# Editing a nanobody against MazF

The surface this nanobody covers on MazF, a bacterial toxin that cleaves mRNA, is a patch of strands and loops, mixing charged, polar and hydrophobic side chains. Every structure and binding outcome here is computed, and none has been measured.

Target sequence: MVKRGDIISAVLPGDYGKPRPVLVVQSDLFDQHPSVTVLPITSHMVDAPLFRLSLDPERTGLNRPSQVMIDKATTIARKRLVQPIGRMPEDDMLRLNRLLAVFMGIVT

Starting nanobody: QVQLQESGGGLVQAGGSLRLSCAASGNISSDDDVGWYRQAPGKERELVAGIFIGGITRYADSVKGRFTISRDNAKNTVYLQMNSLKPEDTAVYYCAVNRDWSRPLDSDDSYWGQGTQVTVSS

Folding the sequences together gives this model.
Amino acid sequence: MVKRGDIISAVLPGDYGKPRPVLVVQSDLFDQHPSVTVLPITSHMVDAPLFRLSLDPERTGLNRPSQVMIDKATTIARKRLVQPIGRMPEDDMLRLNRLLAVFMGIVT
Amino acid sequence: QVQLQESGGGLVQAGGSLRLSCAASGNISSDDDVGWYRQAPGKERELVAGIFIGGITRYADSVKGRFTISRDNAKNTVYLQMNSLKPEDTAVYYCAVNRDWSRPLDSDDSYWGQGTQVTVSS
């Protein structure tokens, strides 16, 4: 069962079938929906704290330092999810929720 | 900077085998994604086989059970063993290395070889 906060490899459009890590951000209330909304995870680090959240590889199951891309939400068919990698730590998820709400204009 | 050179392509009859090699001029980390892609004329480039994050191998559905990707870190080389070849496997085959998961395959952190032609005759 895929849940919000899971880190999973997924095939995004335009990547020729190459999987990349993503964070599931869709509410578990919609876990039967045929698609899933995710945020890409990049290993290209930039100093942009309003739309990048840095992740610790030892806590997430990723093998190098990385960032969640708050500004790149993408909705894909669930069949594009390939393989579990790990899970967001709870404290990181709280910070992610605030960043996403600010980016989407829900809060200030 | 990594430069990649494919070899081992050619003309082969259906049912035959080829082994492609991809030699890298720089060190390829075990953490780097490596893969073989192919492009037939008029079609989109597609993943054939790859070794990705966590050491996980993936194959296109059309090649599962026939192709095997492997790597030799001591030789900085990635291989594709292609068995039971079919005419629909005819394409230019490209080797790629990705150091950054998030970037498109044509970014500065993605390295491609020049390609090697594989032609499978019936």

Numbering is sequential along each chain, with no antibody scheme applied. Each round edits the parent sequence, meaning the best design so far. Residues belong to the binder unless marked as the target's.

## Round 1: p.Gly55Arg

Q: Gly55, in CDR2, has no steady contact with MazF. Relative to the parent sequence, is p.Gly55Arg predicted to bind more tightly or more loosely?

A: More tightly, and the edit is carried forward. Arg55 finds no steady partner either, but Ile53 now rests against target Arg20 and Pro21, and Asp31 gains a backbone hydrogen bond to target Asn63. The benefit may be indirect, through a better-seated loop.

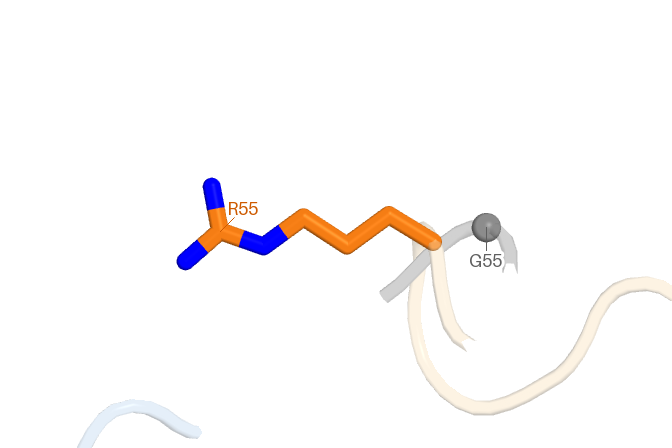
The p.Gly55Arg site, with no target residue near enough to draw; close-ups show old side chains in gray, new ones in orange and target residues in blue. These views use one predicted model apiece and draw its polar contacts as dashes; the text goes by what most predictions agree on, which may be fewer bonds.

## Round 2: p.Asp31Lys + p.Asp33Val + p.Arg99Lys

Q: In CDR1, Asp31 makes backbone hydrogen bonds to target Asn63 and Arg64, and Asp33 forms a salt bridge with target Lys18. The backbone of Arg99, in CDR3, also bonds to target Arg64. Does p.Asp31Lys + p.Asp33Val + p.Arg99Lys leave predicted binding increased, decreased or unchanged?

A: Greatly decreased, so the edits are dropped. The variant cannot be placed reliably on MazF. Removing acids that face basic residues is a plausible cause, though no single edit can be blamed.

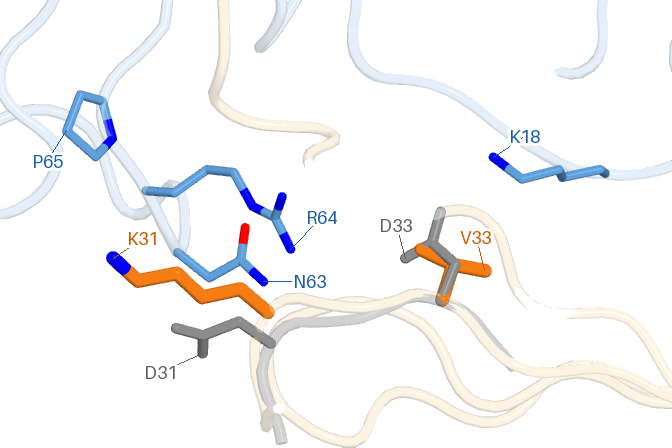
Edits p.Asp31Lys + p.Asp33Val, laid onto the parent's pose, with target Lys18, Asn63 and Arg64.

## Round 3: p.Asp33Lys + p.Arg99Glu + p.Asp100Asn

Q: Asp33 pairs with target Lys18, Arg99 bonds to target Arg64, and Asp100, in CDR3, hydrogen-bonds to target Ser43 and His44. Is modelled binding lower or higher after p.Asp33Lys + p.Arg99Glu + p.Asp100Asn?

A: Far lower, again without a trustworthy pose, and the parent stays. Lys33 would put a positive charge opposite target Lys18, but the other edits may contribute too.

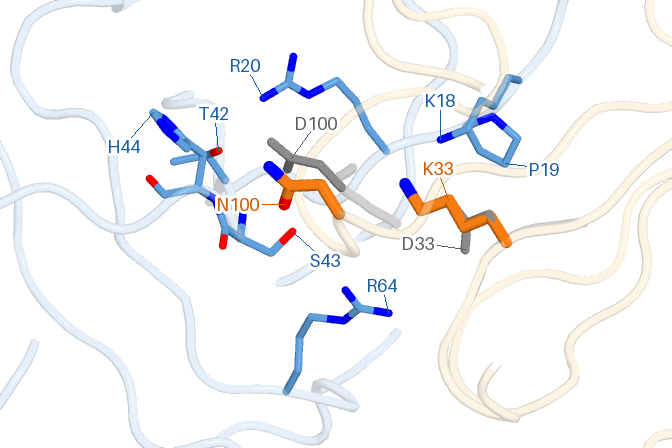
Edits p.Asp33Lys + p.Asp100Asn, laid onto the parent's pose, near target Lys18, Ser43 and His44.

## Round 4: p.Asp31Arg + p.Arg103Ser + p.Leu105Phe

Q: Asp31 bonds to target Asn63 and Arg64. In CDR3, Arg103 reaches target Arg20 and the backbone of target Pro13, while Leu105 lies against target Tyr16 and Lys18. Is p.Asp31Arg + p.Arg103Ser + p.Leu105Phe expected to give a tighter or a looser binder?

A: Looser, and it is set aside. Arg31 keeps the old partners, while Ser103 and Phe105 contact only target Lys18. Framework residues Arg45 and Leu47 lose their contacts with target Tyr16, although Tyr37 gains a bond to its backbone. Disturbing that tyrosine's seat may be the cost.

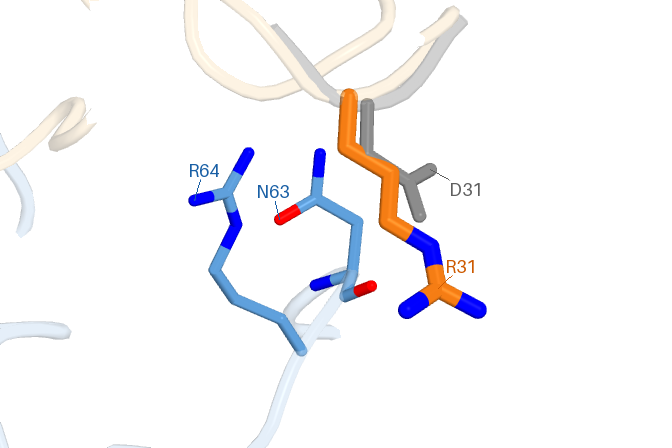
The p.Asp31Arg site with target Asn63 and Arg64.

## Round 5: p.Asp109Tyr

Q: Asp109, in CDR3, makes no lasting contact with the target. How would you classify the predicted effect of p.Asp109Tyr on binding: increased, decreased or unchanged?

A: Decreased, so Asp109 stays. Tyr109 only grazes target His44, and Asp100 loses its hold on that histidine. Leu105 picks up target Asp15, apparently too little to compensate.

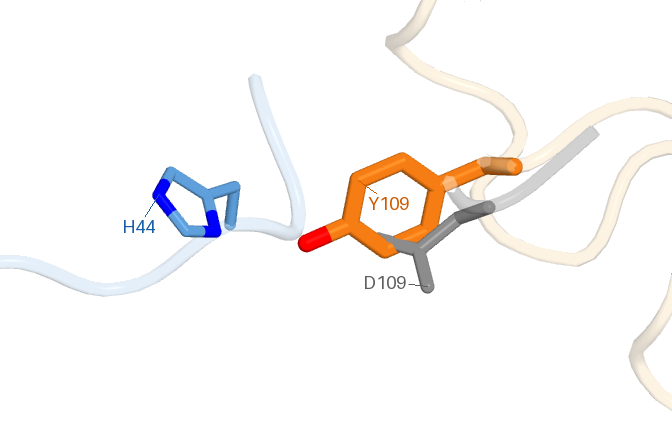
The p.Asp109Tyr site with target His44.

## Round 6: p.Arg103Ala

Q: Arg103 hydrogen-bonds to the backbone of target Pro13 and leans on target Arg20. After p.Arg103Ala, is computed binding lower or higher?

A: Neither; it is essentially the same, and the parent is retained. Ala103 just brushes target Arg20. Asp100 and Ser102 gain hydrogen bonds to target Thr42 and Ile41 respectively, while bonds to target His44, Asn63 and Arg64 are lost. The long side chain seems dispensable, perhaps because these shifts balance.

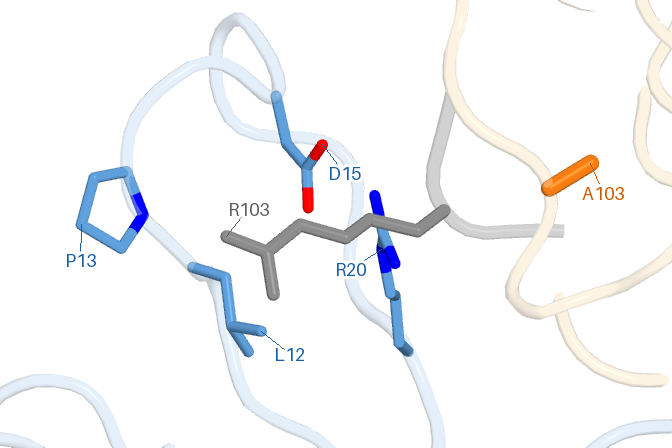
The p.Arg103Ala site with target Pro13, Asp15 and Arg20.

## Round 7: p.Gly54His

Q: Gly54, in CDR2, lightly touches target Asn63. Compared with the parent sequence, is p.Gly54His a tighter or a looser binder in the prediction?

A: Much looser, and it is discarded. His54 bonds to the backbone of target Gly61 and Asn63 and presses against target Leu62 and Ile85. Yet Ile53 loses target Arg20 and Ile85, suggesting that the added bulk displaces its neighbour. New contacts need not mean a better fit.

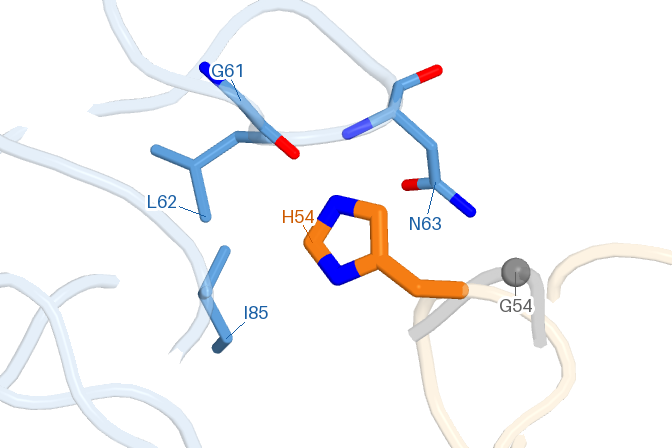
The p.Gly54His site with target Gly61, Leu62, Asn63 and Ile85.

## Round 8: p.Leu105Ser

Q: Leu105 nestles against target Tyr16 and Lys18. With p.Leu105Ser, is expected binding increased, decreased or unchanged?

A: Decreased, so leucine remains. Ser105 holds no steady contact, and Asp33 no longer lies against target Lys18. A small polar group probably cannot cover the tyrosine ring and the lysine's hydrocarbon stem as leucine does.

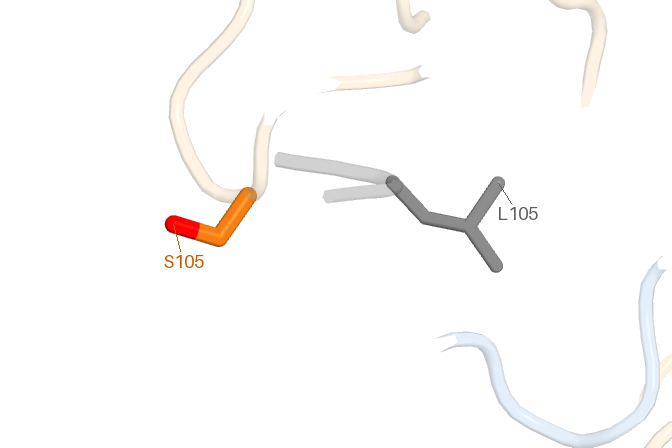
The p.Leu105Ser site, with the old binder laid onto the new pose and no target residue near enough to draw.

## Round 9: p.Gly54Asp

Q: Gly54 sits in glancing contact with target Asn63. Does predicted binding end up lower or higher after p.Gly54Asp?

A: Much lower, and glycine stays. Asp54 still only skims target Asn63. Ile56 loses target Ile85, and Trp101 trades target Ile41 and Ser66 for Asn63. Since histidine and aspartate both fare badly, this position may need glycine's small size or backbone freedom.

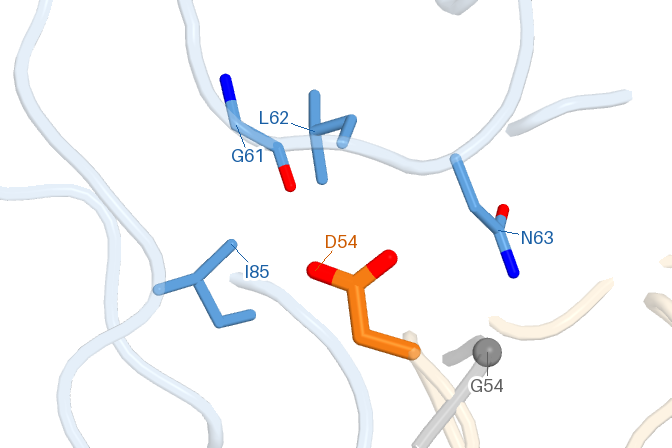
The p.Gly54Asp site with target Gly61, Leu62, Asn63 and Ile85.

## Round 10: p.Trp101Glu

Q: Trp101, in CDR3, is cradled by target Pro21, Ile41, Thr42, Ser43, Leu62, Arg64 and Ser66. Should we expect p.Trp101Glu to bind more tightly or more loosely than the parent sequence?

A: Far more loosely, so it is rejected. Glu101 touches target Pro21, hydrogen-bonds to target Ser43 and forms a salt bridge with target Arg64, while Asp100 loses its hydrogen bonds. The new charge pair apparently cannot replace a broad ring filling this hollow.

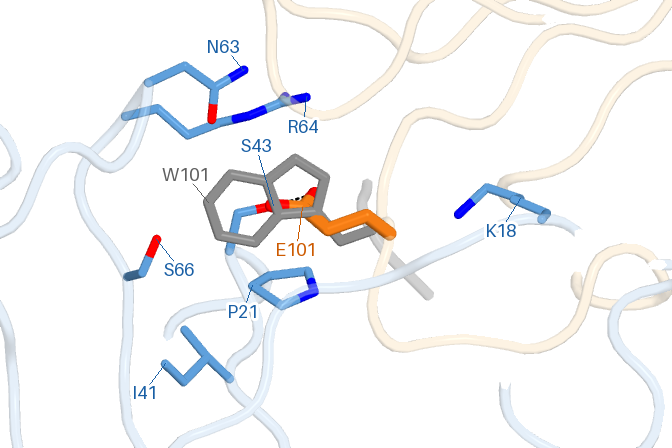
The p.Trp101Glu site with target Pro21, Ile41, Ser43, Arg64 and Ser66.

## Round 11: p.Ser102Ala + p.Arg103Ala + p.Asp109Tyr

Q: In CDR3, Ser102 grazes target Arg20, Arg103 contacts target Pro13 and Arg20, and Asp109 has no steady partner. Is modelled binding increased, decreased or unchanged by p.Ser102Ala + p.Arg103Ala + p.Asp109Tyr?

A: Increased, and this variant becomes the parent sequence. Ala102 makes a backbone hydrogen bond to target Arg20 and sits against target Thr42, while Ala103 brushes target Lys18 and Arg20. Tyr109 now lies against target His44 and hydrogen-bonds to it.

Alone, p.Arg103Ala is about neutral and p.Asp109Tyr is unfavorable. The smaller residues may let the loop settle so that the tyrosine fits, but p.Ser102Ala is never tested alone, so credit goes to the combination.

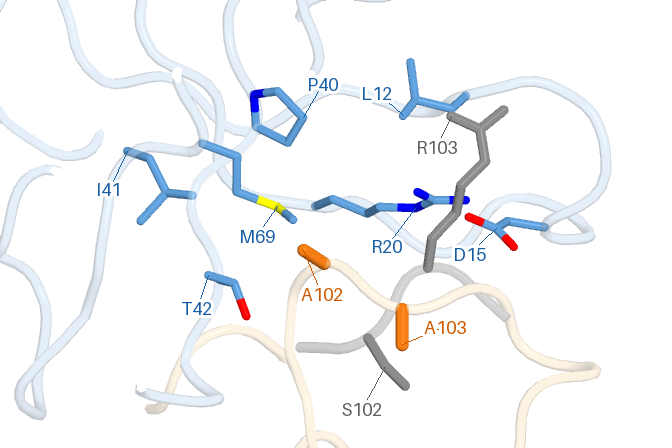
Edits p.Ser102Ala + p.Arg103Ala with target Asp15, Arg20, Ile41 and Thr42.

## Round 12: p.Arg58Leu

Q: Arg58, in CDR2, hydrogen-bonds to the backbone of target Gly17 and stretches across target Pro19 and Val82. Is computed binding lower or higher once p.Arg58Leu is made?

A: Far lower, so arginine is kept. Leu58 retains only target Pro19. It is shorter and has no side-chain hydrogen-bond donor, so both reach and polarity probably matter here.

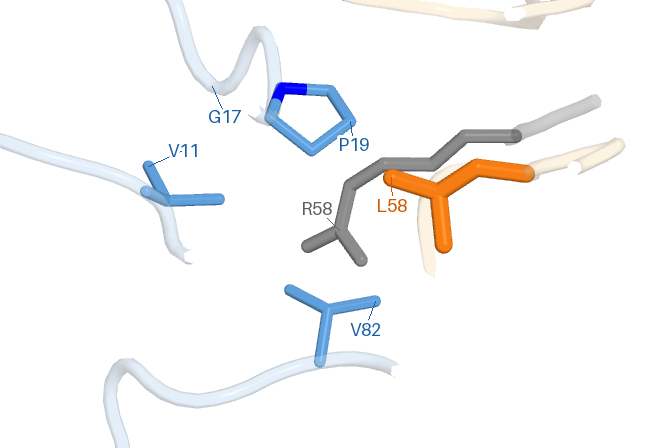
The p.Arg58Leu site with target Gly17, Pro19 and Val82.

## Round 13: p.Asp106Asn

Q: Asp106, in CDR3, has no stable partner on MazF. Relative to the parent sequence, is p.Asp106Asn predicted to be tighter or looser?

A: Neither; predicted affinity roughly matches the parent's, and the edit is not adopted. Asn106 also stays clear of the target, so the charge seems to matter little in this pose.

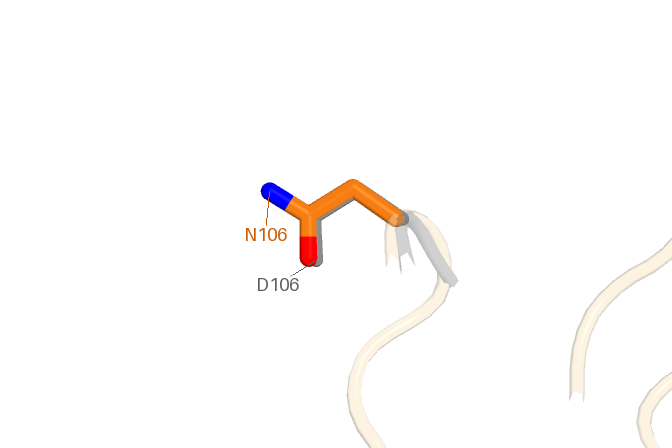
The p.Asp106Asn site, with no target residue near enough to draw.

## Round 14: p.Phe52Gly

Q: Phe52, in CDR2, lies over target Lys18 and Pro19. Would you class predicted binding after p.Phe52Gly as increased, decreased or unchanged?

A: Sharply decreased, and the edit is dropped. No dependable pose emerges. Removing the ring likely strips a central hydrophobic contact, and glycine may also loosen the loop.

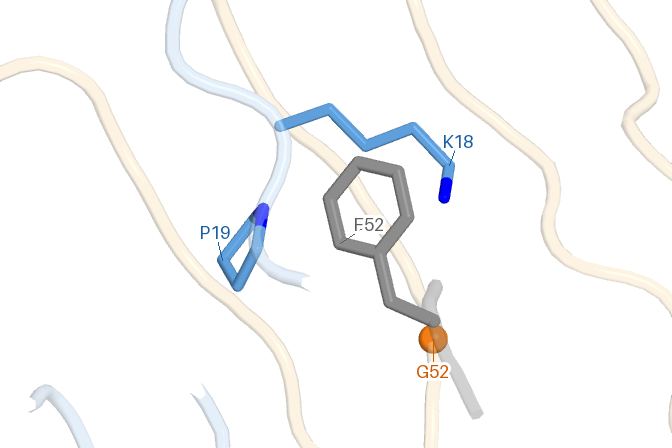
The p.Phe52Gly site with target Lys18 and Pro19.

## Round 15: p.Trp101Glu

Q: In the current parent, Trp101 makes backbone hydrogen bonds to target Lys18 and Ser43 and sits among target Pro21, Leu62 and Arg64. Is expected binding lower or higher after p.Trp101Glu in this setting?

A: Much lower, so tryptophan stays. This time the complex cannot be modelled with confidence. The remodelled CDR3 appears still to depend on the large ring.

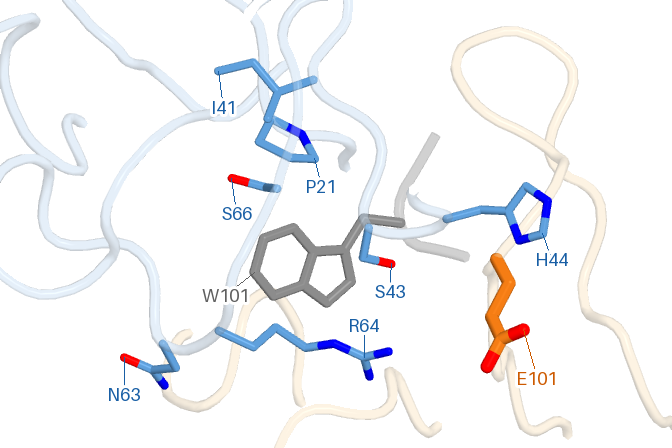
Edit p.Trp101Glu, laid onto the parent's pose, with target Pro21, Ser43 and Arg64.

## Round 16: p.Ser110Gly

Q: Ser110, in CDR3, makes no persistent target contact. Is p.Ser110Gly modelled as a tighter or a looser binder than the parent sequence?

A: Tighter, and the edit is carried forward. Gly110 has no steady contact either, but Asp106 now rests against target Tyr16 and hydrogen-bonds to it. Glycine's flexibility may allow the loop to make that approach.

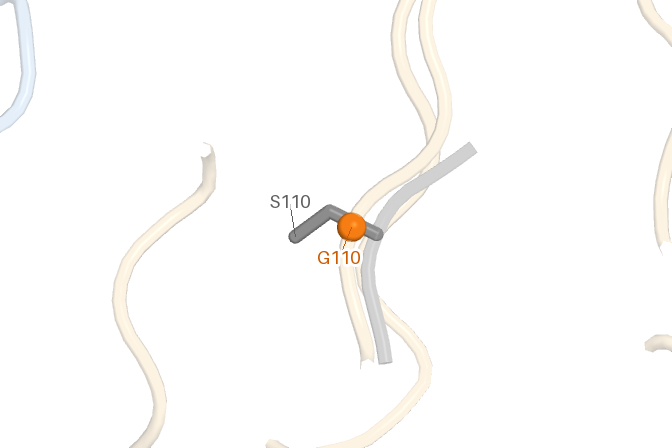
The p.Ser110Gly site, with no target residue near enough to draw.

## What MazF wants from a binder

The best design carries p.Gly55Arg + p.Ser102Ala + p.Arg103Ala + p.Asp109Tyr + p.Ser110Gly. It has a confidently modelled interface and is predicted to bind far better than the starting nanobody.

Final sequence: QVQLQESGGGLVQAGGSLRLSCAASGNISSDDDVGWYRQAPGKERELVAGIFIGRITRYADSVKGRFTISRDNAKNTVYLQMNSLKPEDTAVYYCAVNRDWAAPLDSDYGYWGQGTQVTVSS

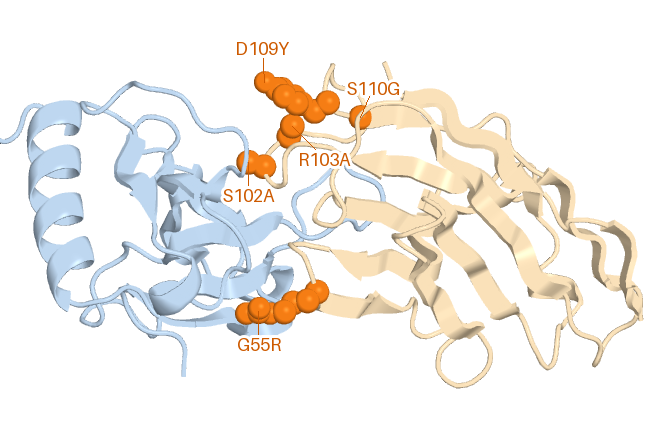
The whole final complex, with the target pale blue, the binder pale orange and side chains that differ from the start as orange spheres.

The predictions favor hydrophobic cover for the target's stretch from Tyr16 to Pro19: aromatic Phe52, aliphatic Leu105, and the framework's Tyr37, Arg45, Leu47 and Trp112. They favor long, polar Arg58 along the same stretch, and bulky Trp101 between target Pro21, Ser43, Leu62 and Arg64. Acidic Asp33 opposite target Lys18 and Asp100 beside target Thr42, Ser43 and His44 look worth keeping, although they are changed only alongside other residues.

Predicted gains come from Arg55 and Gly110, which seem to act through their loops, and from small Ala102 and Ala103 together with Tyr109 against target His44. The predictions argue against replacing Gly54, shrinking Phe52, Arg58 or Leu105, and trading Trp101 for a salt bridge.